# Designing a minibinder against FliT

The target is the flagellar protein FliT, from the Terrabacteria group.

Target sequence: MSSDLDNLKMTYNRIYEVSLQIGQLIDRKLYSELVTFMNKKDQLLNEAGVLIEKLREKNEDVQSLTEICTKIQQQEQANIIALTSIRDEIKKELTKASKNTKLISAYSNTELKQGNILDYRQ

Starting binder sequence: SIFEEYKSMSPEERKAYDEAIAKYESAYEALDEALSSLKKSSIKSYLLFISLLKSSGSGSYPSLDELFN

Structure prediction before any mutation:
Amino acid sequence: MSSDLDNLKMTYNRIYEVSLQIGQLIDRKLYSELVTFMNKKDQLLNEAGVLIEKLREKNEDVQSLTEICTKIQQQEQANIIALTSIRDEIKKELTKASKNTKLISAYSNTELKQGNILDYRQ
Amino acid sequence: SIFEEYKSMSPEERKAYDEAIAKYESAYEALDEALSSLKKSSIKSYLLFISLLKSSGSGSYPSLDELFN
Repeated sequence: MSSDLDNLKMTYNRIYEVSLQIGQLIDRKLYSELVTFMNKKDQLLNEAGVLIEKLREKNEDVQSLTEICTKIQQQEQANIIALTSIRDEIKKELTKASKNTKLISAYSNTELKQGNILDYRQ
Repeated sequence: SIFEEYKSMSPEERKAYDEAIAKYESAYEALDEALSSLKKSSIKSYLLFISLLKSSGSGSYPSLDELFN
């Protein structure tokens, strides 16, 4: 096993660890920390890209990487599903609230032309 | 209903409600950006791996849809 292949496998293991940490942040609703870990993952992916170019030039057998790459893709899919679910739930709440706000605004605009039924008194 | 609750609110309550909605809109946009970044990095990871398999002469591999579905 070449040193470039060993280094790439180690880099993929670190990407997997960061992907697990991202999943934990999503599960714990700690979204402010996501940017830090996403930047770390992007840095590691750039490092992997350099090693991949070296291995491609050597035409090396990379079958040993299949397992860790599959684990990464599975965790990434889980992270995408989890974050999508949260985003979509917020969208549903916003659509419901915006629809009601739109109705109130249309009613208020009618009141301004014909008299004001919506009372802003405190 | 939310419509009837909004109409019965004081001006201060309506302001707080509108501010909460704006905060949720900002959260949605931040989450949508985070999700876009997550998808981009996941696609980058997939494409790097596929690039390796193609250069080594490996056989077929799953499509992007199969990995994310």

All structures and binding outcomes here are computed predictions, not measurements.

## 1. Ser37Asp/Lys40Glu/Ser45Thr

In the binder's second helix, Ser37 grazes target Met38, Lys40 has no stable partner, and Ser45 hydrogen-bonds to target Gln73. When the three mutations are modeled, the complex is stabilized, and this mutant becomes the current lead.

The binder shifts position. Asp37 rests against target Met38, hydrogen-bonds to Tyr120 and forms a salt bridge with Arg121. Thr45 hydrogen-bonds to target Lys41 and packs against Leu45, while Glu40 stays unengaged. Charge pairing and threonine's extra methyl group may both help, but their effects cannot be separated.

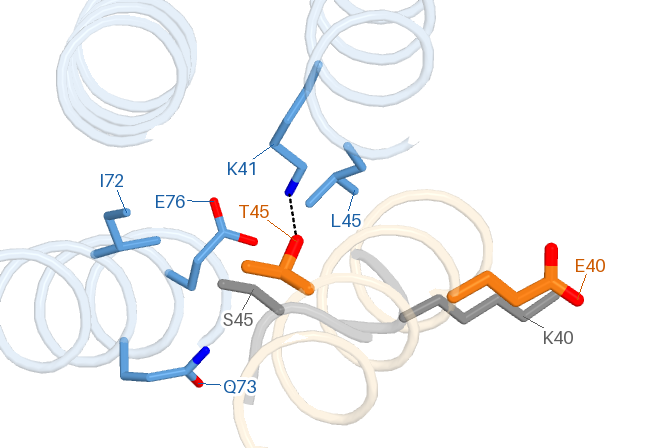
Ser45Thr and Lys40Glu with target Lys41, Leu45, Gln73 and Glu76, showing old side chains in gray, new ones in orange and target residues in blue. The close-ups each come from a single predicted structure, whose polar contacts are dashed; the text follows the consensus of the predictions, so the two can differ.

## 2. Lys44Leu/Thr45Asp

Binder Lys44 forms a salt bridge with target Asp42, and Thr45 contacts target Lys41 and Leu45. In our computational screen, this pair is predicted to weaken binding greatly, so the lead stays.

Leu44 finds no lasting partner, and Asp45 keeps only the contact with target Leu45. Removing a positive charge and adding a negative one probably suits this region poorly, since target Asp42 and Glu76 lie nearby.

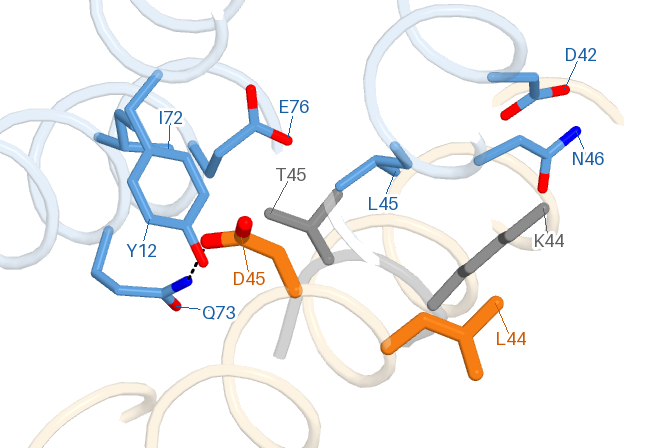
Thr45Asp and Lys44Leu with target Asp42, Leu45, Asn46 and Glu76.

## 3. Ala34Leu/Lys44Arg

Binder Ala34 lies against target Tyr120, and Lys44 pairs with target Asp42. As a variant of the current lead, this mutant is predicted to bind about equally well, and it is not adopted.

The new leucine reaches target Tyr31, Leu34 and Leu83. Arg44 hydrogen-bonds to target Asn46 and the Asp42 backbone. However, binder residues 33, 34 and 37 all lose contact with target Tyr120, which may cancel the gains.

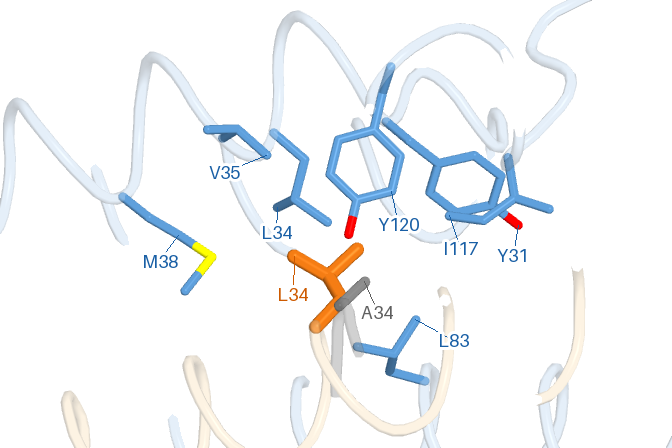
Ala34Leu with target Tyr31, Leu34, Leu83 and Tyr120.

## 4. Phe49Leu/Ser56Arg

Toward the end of the second helix, binder Phe49 touches target Cys69, while Ser56 makes no steady contact. Modeling the two mutations gives a more stable complex, and the mutant becomes the current lead.

Leu49 nestles among target Tyr12, Cys69 and Ile72, suggesting that a branched chain fits better than a flat ring. Binder Arg56 hydrogen-bonds to the backbone of target Leu55, Lys58 and Glu60 and leans on Val62. Arginine suits such a helix end, where carbonyl oxygens are typically exposed. Either mutation could supply the gain.

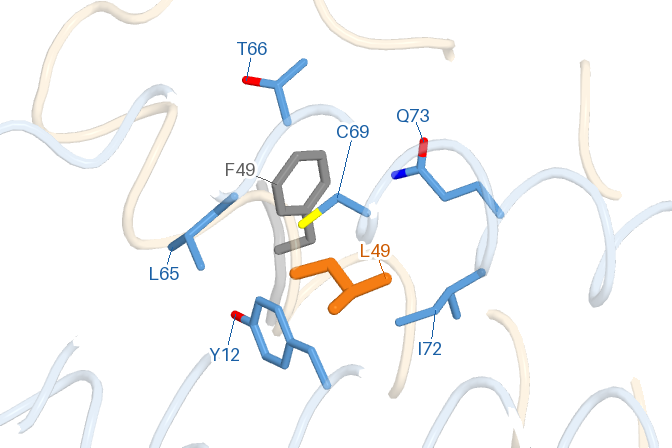
Phe49Leu with target Tyr12, Cys69 and Ile72.

## 5. Ile21Leu/Leu35Phe

Binder Ile21 packs against target Leu94 and Ile104, and Leu35 against target Leu83, Thr84 and Arg87. Our screen predicts weaker binding for this pair, and it is dropped.

Leu21 loses target Leu94, Phe35 loses target Leu83, and the salt bridge from binder Asp37 disappears. Both replacements are hydrophobic, so shape is the likely problem.

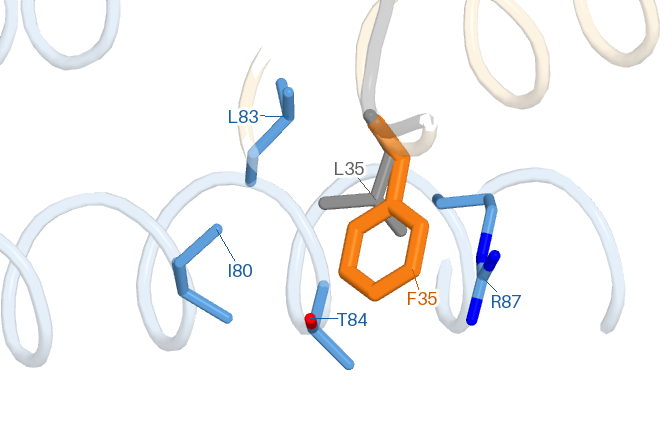
Leu35Phe with target Leu83, Thr84 and Arg87.

## 6. Glu5Arg/Ser51Glu

Glu5, in the binder's first helix, hydrogen-bonds to target Thr101. Ser51, in the second, only brushes target Ile52 and Arg56. This variant is a weaker predicted binder than the current lead, which stands.

Glu51 gains a salt bridge with target Arg56, but Arg5 has no steady partner and binder Ile2 also leaves target Thr101. An exposed salt bridge competes with water and may not repay such losses.

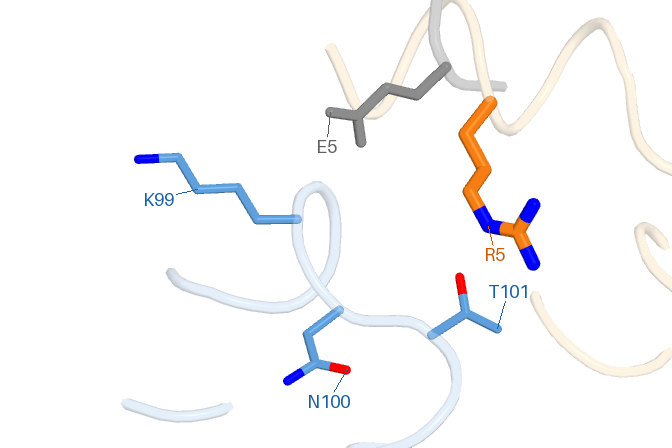
Glu5Arg with target Lys99, Asn100 and Thr101.

## 7. Leu53Phe/Glu66Thr

Binder Leu53 lightly touches target Val62, Thr66 and Cys69. Glu66, in the third helix, has a backbone hydrogen bond with target Gln77. When these mutations are modeled, the complex is essentially unaffected, and the lead is retained.

Phe53 packs against target Val62, Gln63 and Leu65, while the new threonine only skims Gln77. A modest packing gain may offset the lost hydrogen bond, or neither may matter much.

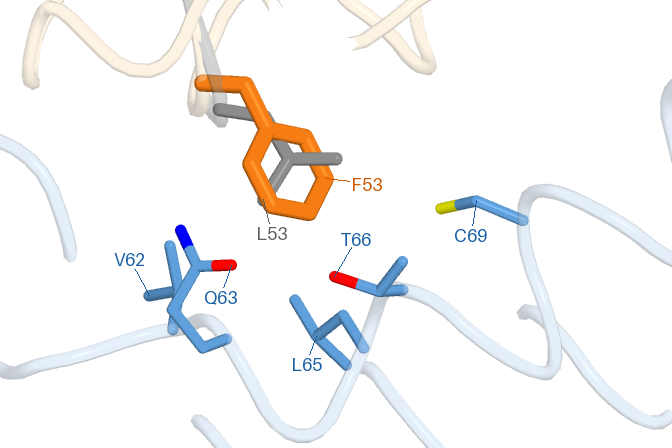
Leu53Phe with target Val62, Gln63, Leu65, Thr66 and Cys69.

## 8. Glu5Arg/Leu49Ile

Binder Glu5 bonds to target Thr101, and Leu49 sits among target Tyr12, Cys69 and Ile72. The screen predicts roughly unchanged binding, so neither mutation is kept.

Ile49 preserves all three partners, suggesting that either branched side chain fits. Here Arg5 does hydrogen-bond to target Thr101, so the result of mutant 6 cannot simply be blamed on arginine.

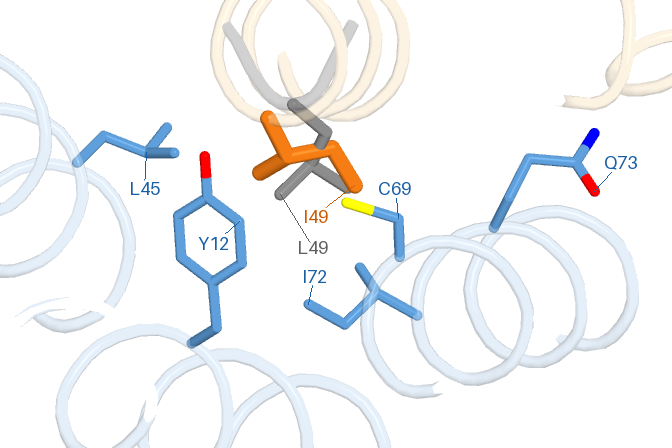
Leu49Ile with target Tyr12, Cys69 and Ile72.

## 9. Leu38Ile/Ser42Asp

Midway along the second helix, binder Leu38 packs against target Asn79, Ile80 and Leu83, and Ser42 hydrogen-bonds to target Glu76. Relative to the current lead, this mutant is predicted to be a far weaker binder and is discarded.

No reliable binding arrangement emerges, so there are no new contacts to read. Aspartate would plausibly repel target Glu76, and isoleucine's branch near the backbone might also disturb packing.

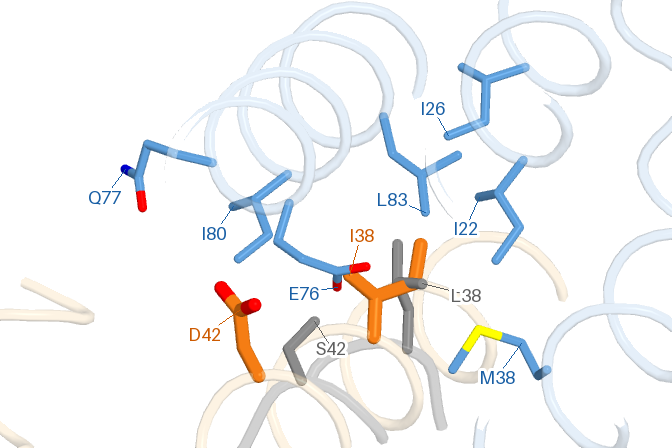
Leu38Ile and Ser42Asp with target Glu76, Ile80 and Leu83.

## 10. Ser42Glu/Leu48Glu

Binder Ser42 bonds to target Glu76, while Leu48 covers target Leu45 and Ile52. With both glutamates modeled, the complex is severely destabilized, and the lead is unchanged.

Again the binder cannot be placed with confidence. One carboxylate would face another acid and the second a hydrophobic patch, so either could be responsible.

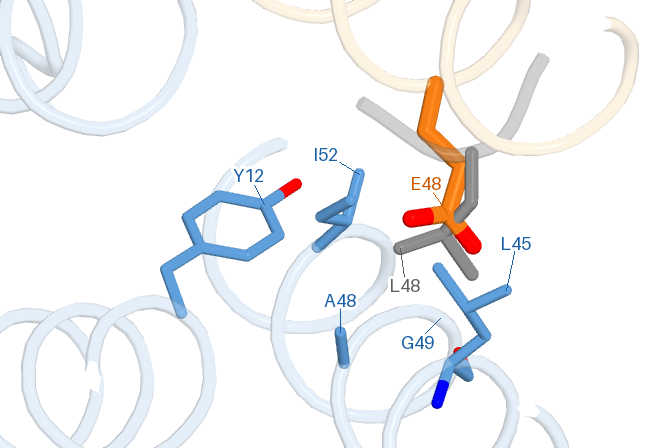
Leu48Glu with target Leu45, Gly49 and Ile52.

## 11. Ala30Trp/Leu31Glu

Binder Ala30 touches target Ile117, and Leu31 is surrounded by target Tyr31, Ile86, Arg87, Ile90 and Ile117. Our screen predicts a large loss of binding, so the pair is set aside.

Trp30 contacts target Tyr31 instead. Glu31 hydrogen-bonds to that tyrosine but loses target Ile86 and Ile117. Burying a charge in this largely hydrophobic pocket is probably costly, though tryptophan's bulk may contribute.

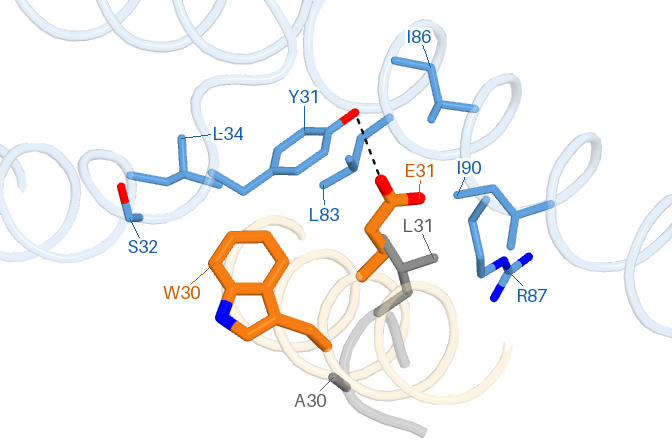
Leu31Glu and Ala30Trp with target Tyr31, Ile86, Arg87 and Ile90.

## 12. Glu25Ile/Asp37Met/Arg56His

Binder Glu25 rests on target Leu94, Asp37 engages target Met38, Tyr120 and Arg121, and Arg56 bonds to the backbone of target Leu55, Lys58 and Glu60. This variant is expected to bind more weakly than the current lead and is not carried forward.

The binder shifts, and Ile25 adds target Leu112. Met37 keeps only target Met38, while the shorter His56 no longer reaches target Glu60. The lost polar interactions seem to outweigh the added packing.

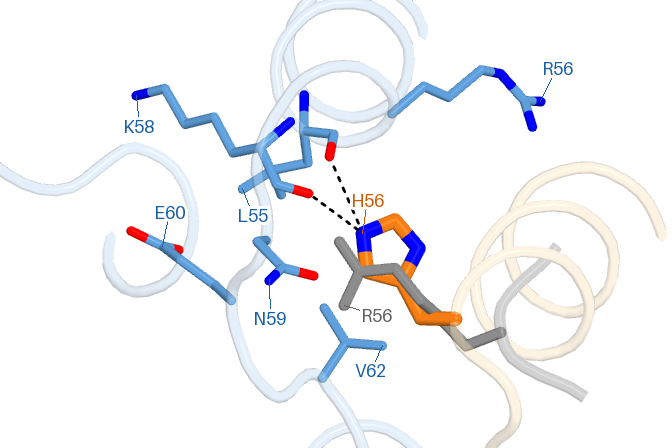
Arg56His with target Leu55, Lys58, Glu60 and Val62.

## 13. Ala30Ile/Ser42Leu

Binder Ala30 contacts target Ile117, and Ser42 bonds to target Glu76. Modeling these substitutions strongly destabilizes the complex, and the lead remains.

Ile30 spreads across target Ile117, Leu118, Tyr120 and Arg121. Leu42 touches target Gln73 and Ile80 and has a backbone hydrogen bond with Glu76, while binder Asp37 loses its salt bridge. Acidic and hydrophobic replacements of Ser42 have now both accompanied large predicted losses. A small hydroxyl may suit this spot, although position 42 never changes alone.

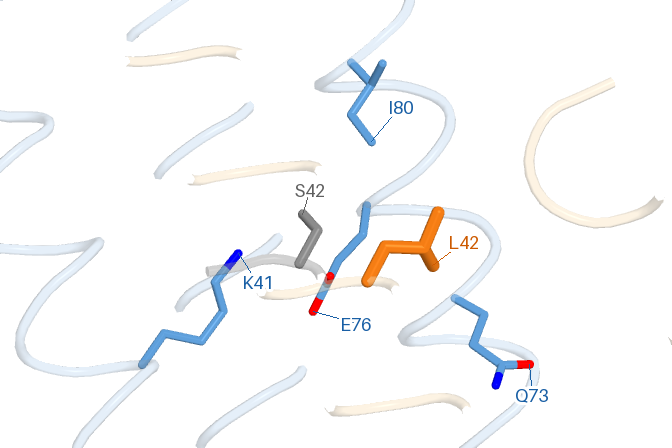
Ser42Leu with target Gln73, Glu76 and Ile80.

## 14. Ala34Trp/Lys44Gly/Glu66Asp

Binder Ala34 touches target Tyr120, Lys44 engages target Asp42 and Leu45, and Glu66 has a backbone hydrogen bond with target Gln77. The screen predicts that this combination weakens binding, and it is dropped.

Trp34 moves onto target Leu34 and Val35, Asp66 keeps its bond, and Gly44 has no steady contact. The binder's first helix also trades partners. As in mutant 2, losing the positive charge at 44 may hurt, and glycine tends to loosen helices.

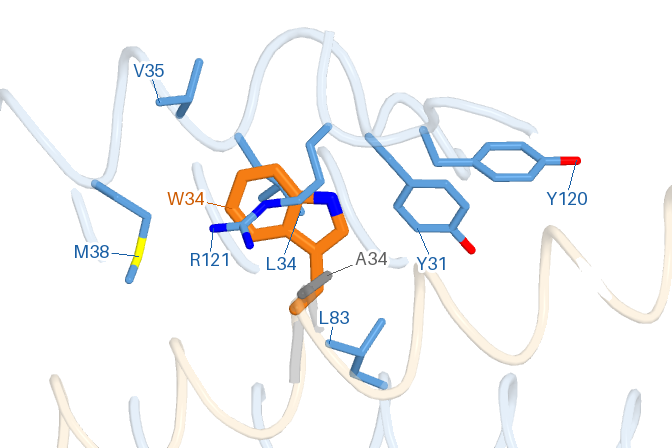
Ala34Trp with target Leu34, Val35 and Tyr120.

## 15. Tyr28Leu/Leu48Phe

Binder Tyr28 lies along target Arg87 and Lys91, and Leu48 covers target Leu45 and Ile52. Against the current lead, this mutant is a weaker predicted binder, so it is not kept.

Leu28 adds target Ile90 and Phe48 adds target Gly49, which does not explain the decline. The cost may lie nearby, where binder Glu25, Leu31 and Asp32 lose packing against target Leu94, Tyr31 and Arg87, respectively.

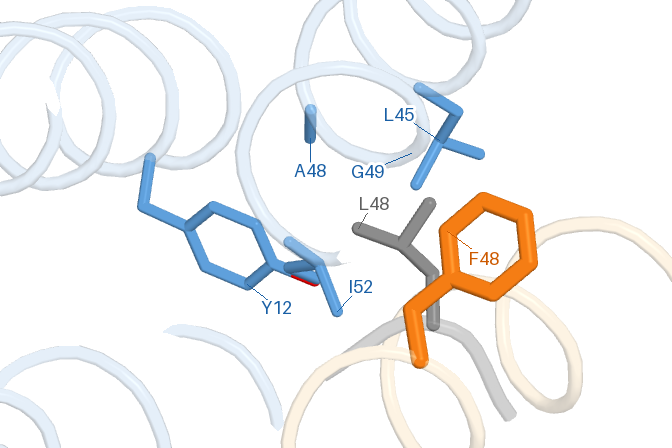
Leu48Phe with target Leu45, Gly49 and Ile52.

## 16. Leu48Arg/Ser58Ile

Binder Leu48 packs against target Leu45 and Ile52, and Ser58, in the loop after the second helix, grazes target Val62 and Gln63. When this pair is modeled, the complex is stabilized, and the mutant becomes the current lead.

Arg48 lies across target Leu45, Gly49 and Ile52 and hydrogen-bonds to the Leu45 backbone. Its long hydrocarbon stem can plausibly replace leucine while keeping the charge exposed, which the shorter glutamate would do less easily. Ile58 packs against target Val62 and Gln63 and may share the credit.

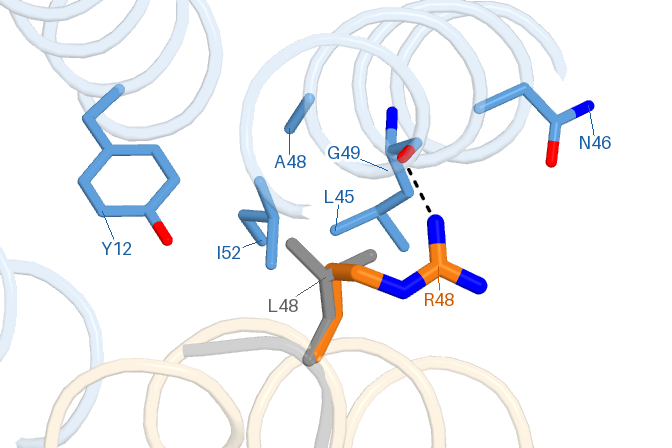
Leu48Arg with target Leu45, Gly49 and Ile52.

## What FliT asks of a binder

Mutant 16 is the best design overall and is predicted to bind far better than the start. It carries Ser37Asp/Lys40Glu/Ser45Thr/Leu48Arg/Phe49Leu/Ser56Arg/Ser58Ile.

Final binder sequence: SIFEEYKSMSPEERKAYDEAIAKYESAYEALDEALSDLKESSIKTYLRLISLLKSRGIGSYPSLDELFN

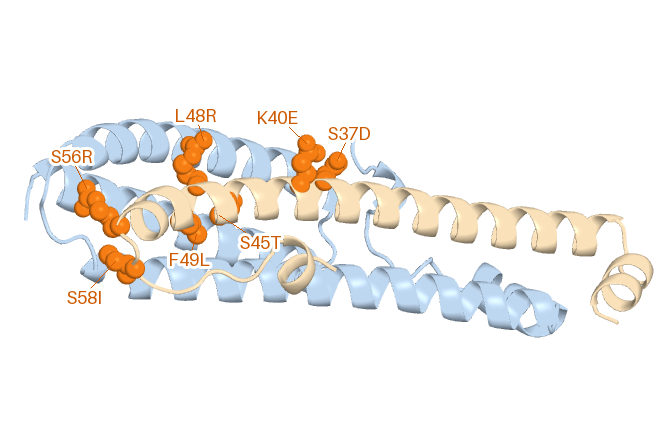
The final complex, with the target in pale blue, the binder in pale orange and side chains that differ from the start as orange spheres.

The binder's long second helix carries most of the modeled interface. The predictions favor leucines at binder positions 31, 35 and 38, with Tyr28 alongside, against the target helix bearing Ile80, Leu83, Arg87 and Ile90. They also favor leucine or isoleucine at 49, facing target Tyr12, Cys69 and Ile72, and isoleucine at 58, beside target Val62.

Among polar binder residues, they favor Asp37 near target Tyr120 and Arg121, Ser42 against target Glu76, Thr45 beside target Lys41, and lysine or arginine at 44 near target Asp42. Arginines at 48 and 56 appear useful for reaching the target backbone.

The predictions disfavor acids at binder positions 31, 42, 45 and 48, leucine at 42, and large rings at 30, 34, 35 and 48. Because every mutant combines changes, these preferences remain inferences. Overall, matching shape and charge while preserving neighboring contacts fares better in the models than simply adding bulk.